Q: The target is a TusA family sulfurtransferase from the Terrabacteria group: MTGMTGSPPRILDLRGVGCPLNYVKCRVALDRAAPGERIEMWLDHGEPEENVPRSCEEDGIPVLLVEDSAQGYVRVVVERSEGS

The starting nanobody is: QVQLVESGGGSVQAGGSLRLSCAASGKGFHPINMGWFRQAPGKEREGVAALRTLTGKTYYADSVKGRFTVSLDNAKNTVYLQMNSLKPEDTALYYCAATNSGRYPTIDPGEYDYWGQGTQVTVSA

How does it sit?

A: The structures and binding changes here all come from computation, not measurement. Numbering runs sequentially along each chain. The nanobody's CDR3 pairs with a target strand, N100 and G102 making backbone hydrogen bonds to target V66 and L64, while its R103 forms a salt bridge with target E79. CDR2 meets a helix at target E57, and CDR1 lies over target V66 to D68.

Q: What does G28R do in CDR1, where the glycine only grazes target D68?

A: It is predicted to be beneficial and becomes the current lead. The arginine hydrogen-bonds to target H45 and forms salt bridges with E49 and D68, so a long, positive side chain seems to suit this acidic patch.

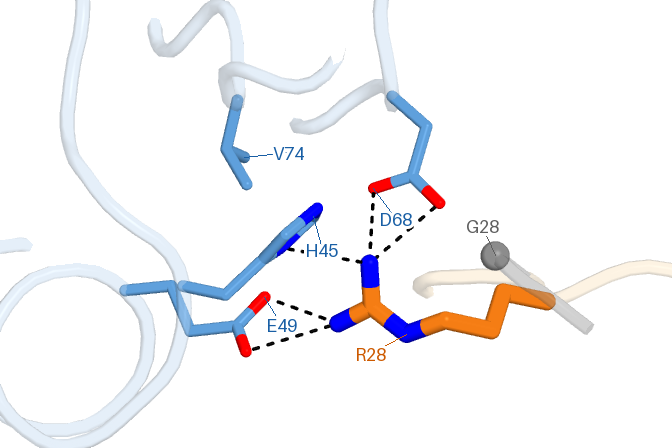
G28R beside target H45, E49 and D68, with the old side chain gray, the new orange and target residues blue. In every panel, a dashed line is a polar contact in that particular model; a bond that most other predictions lack is treated as absent in the text.

Q: And G110S, at a CDR3 position without steady target contact?

A: It is predicted to be neutral and is not kept. Serine makes no steady contact either, though a few contacts shift elsewhere.

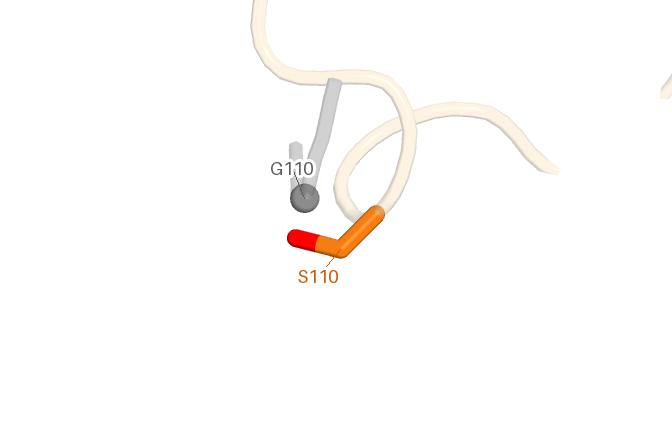
G110S, with no target residue close enough to draw.

Q: In CDR2, L54 rests against target P53, E57 and V63. What about L54V?

A: The modelled interaction gets much weaker. Valine keeps target P53 and E57 but loses V63, probably because it is too short to span helix and loop.

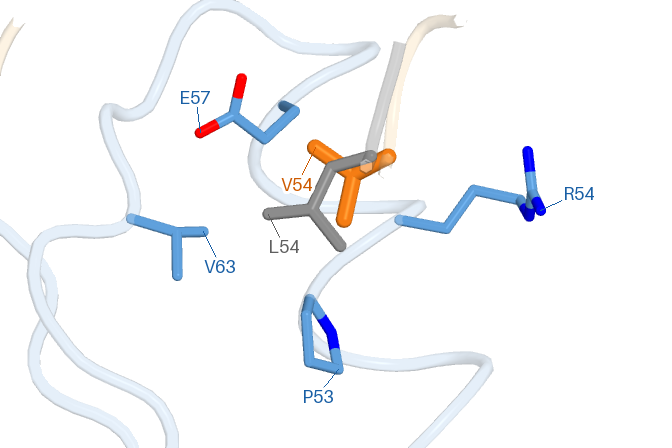
L54V with target P53, R54, E57 and V63.

Q: What if R28V and L54Q replace that leucine and the arginine at the acidic patch?

A: The design ranks far worse, and no reliable pose emerges. Losing a charged anchor and a hydrophobic contact may both matter, but their shares cannot be separated.

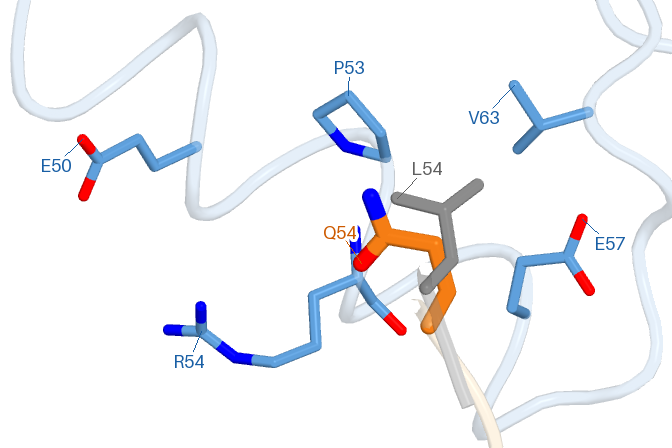
L54Q with target E50, P53, R54, E57 and V63.

Q: I32 in CDR1 touches target V66, and T55 in CDR2 touches target E57. How do I32L and T55I fare?

A: Together they rank better, giving a new current lead. L32 lies along target V63 to V66, and I55 reaches target E58 as well as E57. Broader packing is the likely gain, though neither mutation can claim it alone.

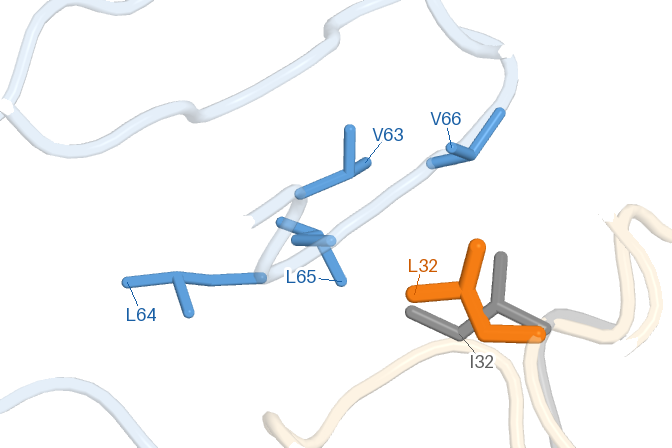
I32L with target V63, L64, L65 and V66.

Q: R28 holds the acidic patch, while R103 touches target L64 and pairs with E79, near the like-charged R38. What of R28L with R103D?

A: This is expected to be a much weaker binder. L28 retains only packing on target D68, and D103 just brushes target L64. Both arginines' salt bridges vanish, apparently outweighing any relief of repulsion from target R38.

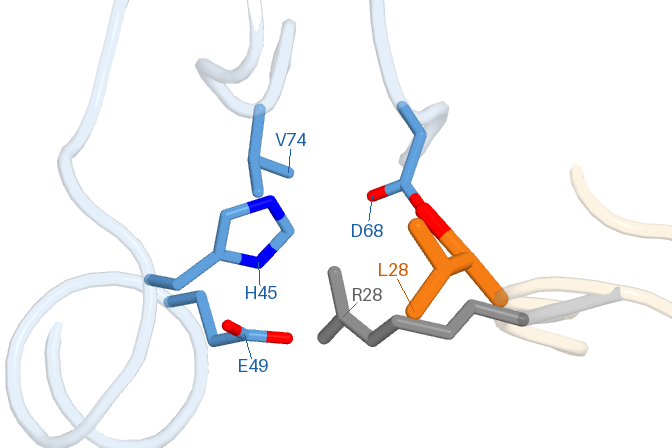
R28L with target H45, E49, D68 and V74.

Q: D113 in CDR3 has no lasting target contact. Does D113G matter?

A: The ranking is about the same, so the current lead stays. Glycine also makes no steady contact, suggesting this side chain contributes little.

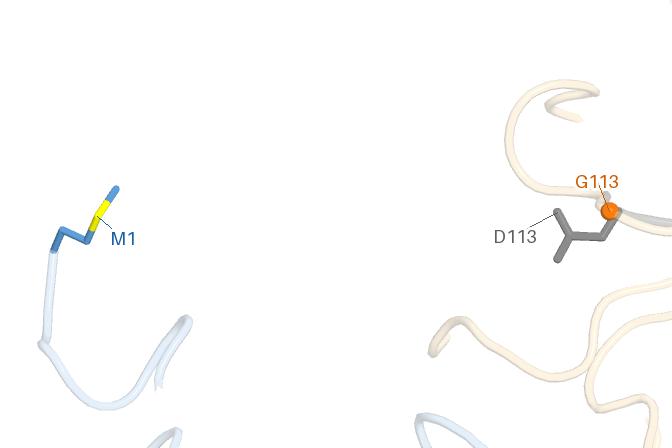
D113G with target M1.

Q: How about N100V with R103W, changing the residues bonded to target V66 and E79?

A: The pair is predicted to be strongly deleterious. Tryptophan lies against target P62, L64 and E79 but cannot form the salt bridge, and V100 loses the hydrogen bonds to target V66. The added packing seems a poor exchange for those polar links.

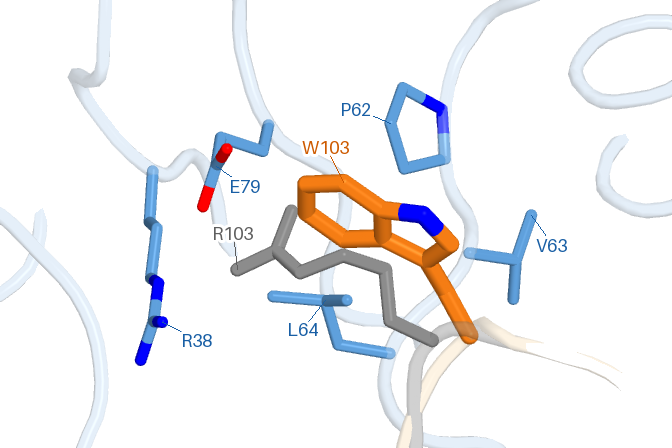
R103W with target R38, P62, L64 and E79.

Q: Suppose R28G removes the arginine touching target H45, E49 and D68, while D113H changes a noncontacting residue?

A: That ranks worse. G28 scarcely reaches target D68 and H113 makes no steady contact, so the missing arginine is the likelier cause.

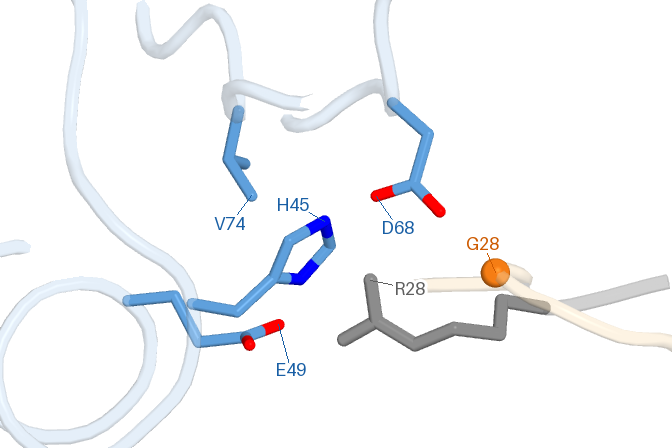
R28G with target H45, E49, D68 and V74.

Q: In CDR3, S101 grazes target L64 and L65, and G102 bonds to the L64 backbone. What do S101N and G102M do?

A: The modelled interaction gets weaker. N101 remains marginal, while M102 loses the backbone bond, and some packing elsewhere goes too. A side chain at 102 may hinder close pairing with the strand.

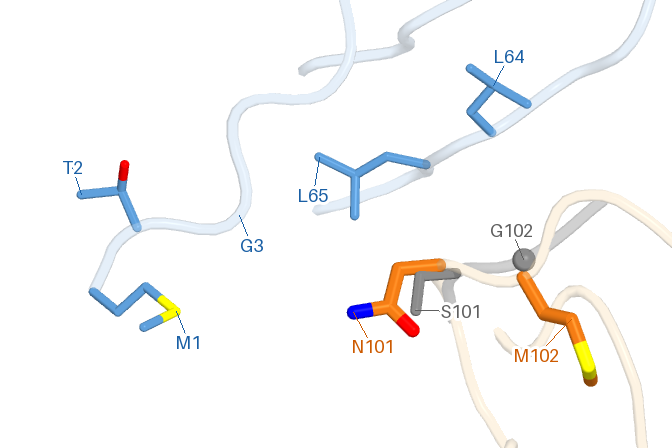
S101N and G102M with target M1, T2, G3, L64 and L65.

Q: H30 in CDR1 touches target V66 and E67 and hydrogen-bonds to D68, while P105 in CDR3 has no steady contact. What about H30Y with P105V?

A: The design is expected to be a stronger binder, and both mutations enter the current lead. Y30 hydrogen-bonds to target H45 and E49 and packs against E49, V66, D68 and V74, although the nanobody's R28 loses its salt bridge to D68. V105 stays off the target, so the tyrosine, with its larger ring and hydroxyl, probably drives the gain.

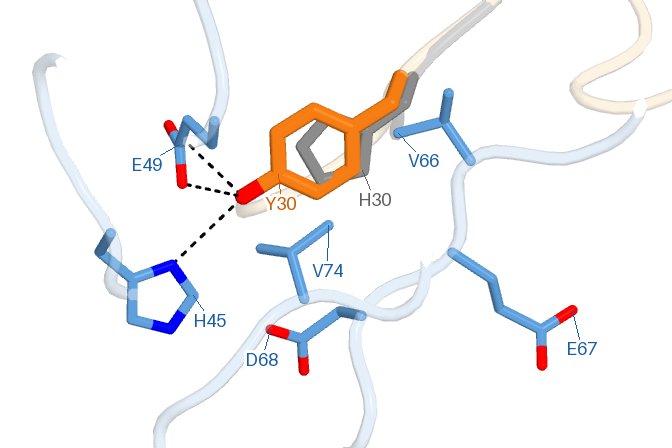
H30Y with target H45, E49, V66, D68 and V74.

Q: R28 now hydrogen-bonds to target H45 and leans on H45 and D68. What does R28V do alone?

A: It ranks far worse. Valine hardly touches target D68 and loses H45, which suggests that arginine's reach and hydrogen bonding matter even without a steady salt bridge.

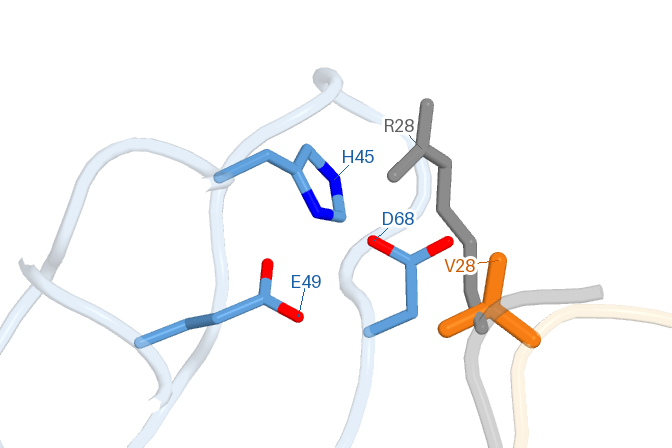
R28V with target H45, E49 and D68.

Q: And R28G with Y30H, reverting both residues that bond to target H45?

A: This is predicted to be deleterious. H30 returns to target V66, E67 and D68, and G28 merely skims D68. Losing the bonds to target H45 and E49 plausibly explains it.

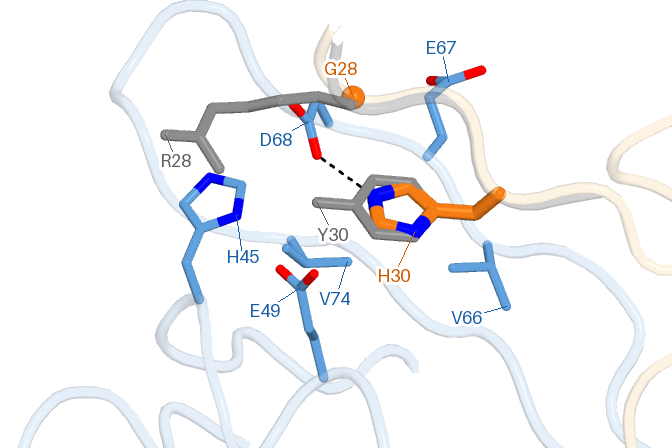
R28G and Y30H with target H45, E49, V66, E67 and D68.

Q: Y30 sits between target H45, E49 and V66, and L32 covers target V63, L65 and V66. How do Y30V and L32F fare?

A: They rank far worse, with no dependable pose to inspect. Valine lacks the ring and hydroxyl, and phenylalanine might crowd the strand, but either explanation is conjecture.

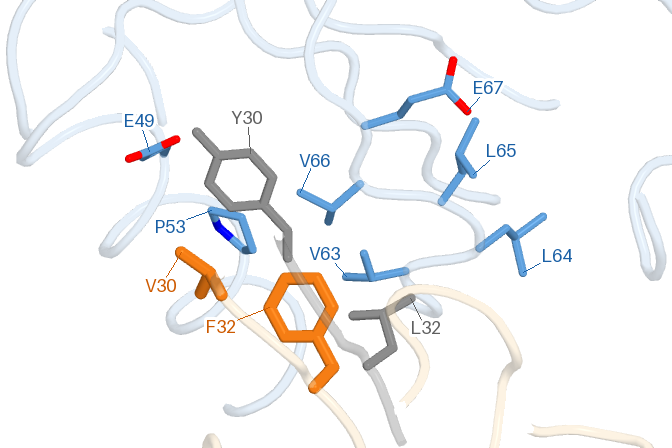
Y30V and L32F with target E49 and V63 to E67.

Q: What about L54V with S101D, given that L54 touches target P53, R54, E57 and V63, and S101 brushes target M1, L64 and L65?

A: A much weaker binder is expected. D101 gains packing on target L65, but V54 keeps only target R54 and E57. Since L54V was very costly alone, it could account for this result.

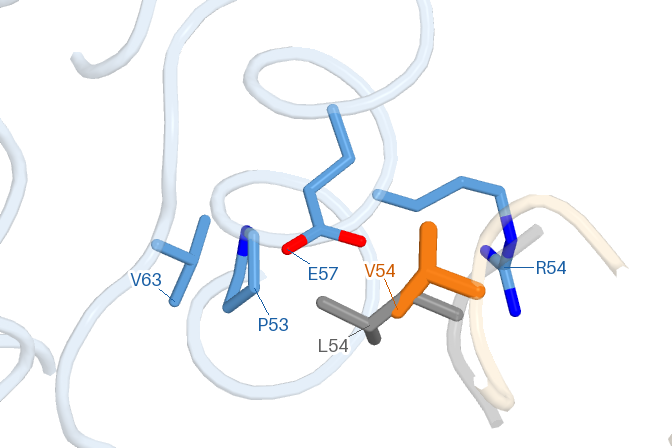
L54V with target P53, R54, E57 and V63.

Q: N100 and G102 pair with the backbone of target V66 and L64. What follows from N100Y with G102I?

A: The modelled interaction becomes far weaker. Y100 rests on target L65, I102 has no steady contact, and the strand pairing is gone. CDR1 also loses its bonds to target H45, so the bulkier residues may disturb the wider fit.

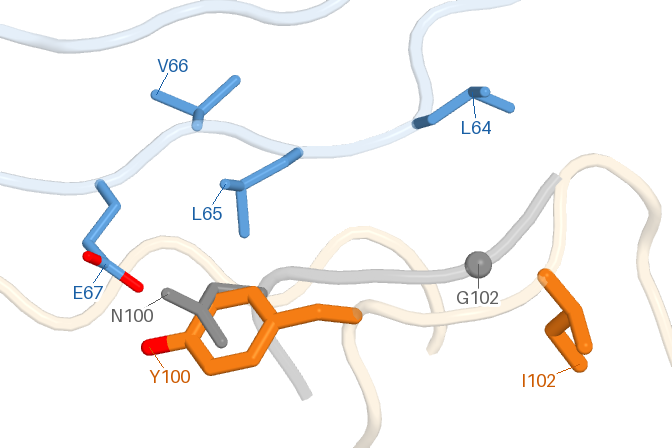
N100Y and G102I with target L64 to E67.

Q: What if R28V and Y30N replace the pair gripping target H45, E49 and D68?

A: The design ranks worse. V28 packs against target H45 and D68, and N30 keeps a hydrogen bond to target E49 and contact with V66. Neither bonds to H45, a likely cost. The contacts do not clearly explain why the drop is smaller than with R28V alone.

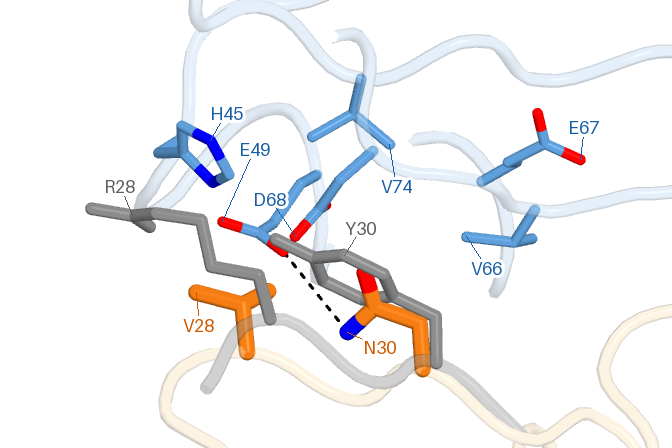
R28V and Y30N with target H45, E49, V66 and D68.

Q: L54 spans the target's helix and V63, and I55 touches target E57. How about L54F with I55Y?

A: They are predicted to be highly deleterious. F54 trades target E57 and V63 for E50 and V66, Y55 touches target E57 and E58, and the nanobody's K76 comes near the like-charged target R54. The rings may be too bulky to preserve the fit.

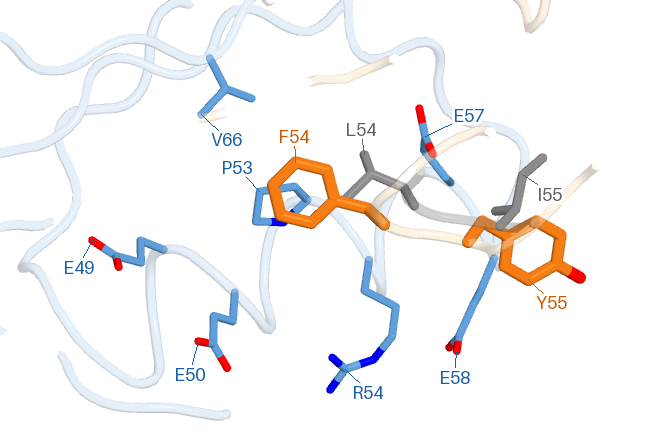
L54F and I55Y with target E50, P53, R54, E57, E58 and V66.

Q: And Y30D, replacing the tyrosine bonded to target H45 and E49?

A: It ranks far worse. The pose shifts and D30 has no steady contact. A short, negative side chain gives up the ring's packing and is probably repelled by target E49 and D68.

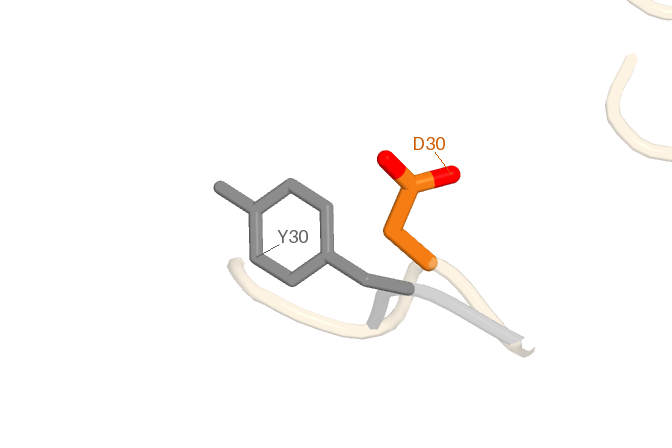
Y30D, with the old binder laid onto the new pose and no target residue close enough to draw.

Q: Which design is best overall?

A: The one carrying G28R, H30Y, I32L, T55I and P105V, which ranks far better than the start and has a confidently predicted interface: QVQLVESGGGSVQAGGSLRLSCAASGKRFYPLNMGWFRQAPGKEREGVAALRTLIGKTYYADSVKGRFTVSLDNAKNTVYLQMNSLKPEDTALYYCAATNSGRYVTIDPGEYDYWGQGTQVTVSA

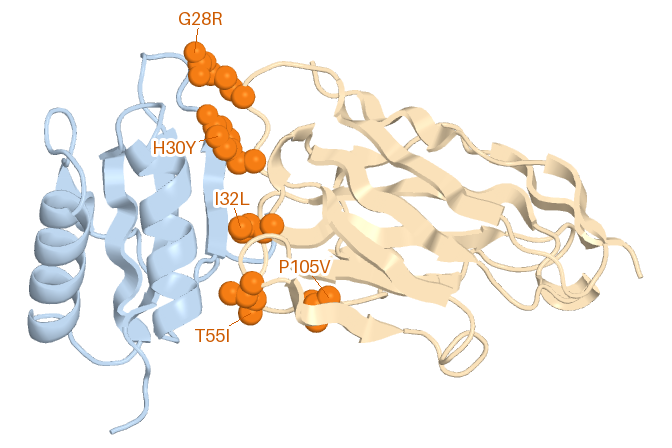
The final complex, target pale blue and nanobody pale orange, with side chains that differ from the start as orange spheres.

Q: What does this target want from a binder?

A: In CDR1, the predictions favor arginine at 28 and tyrosine at 30, reaching target H45 and its acidic neighbors, with leucine at 32 along the strand. In CDR2, they favor leucine at 54, spanning the helix and target V63, with isoleucine at 55, though the mutations at 32 and 55 were only judged together. The nanobody's R52 pairs with target E57 but was never varied. In CDR3, they favor N100 and G102 for strand pairing and R103 for target E79, on evidence from double mutations.

They disfavor short or nonpolar residues at 28, negative charge at 30, replacing leucine at 54, and bulk that disrupts the strand pairing. Positions 110 and 113 appear to offer little.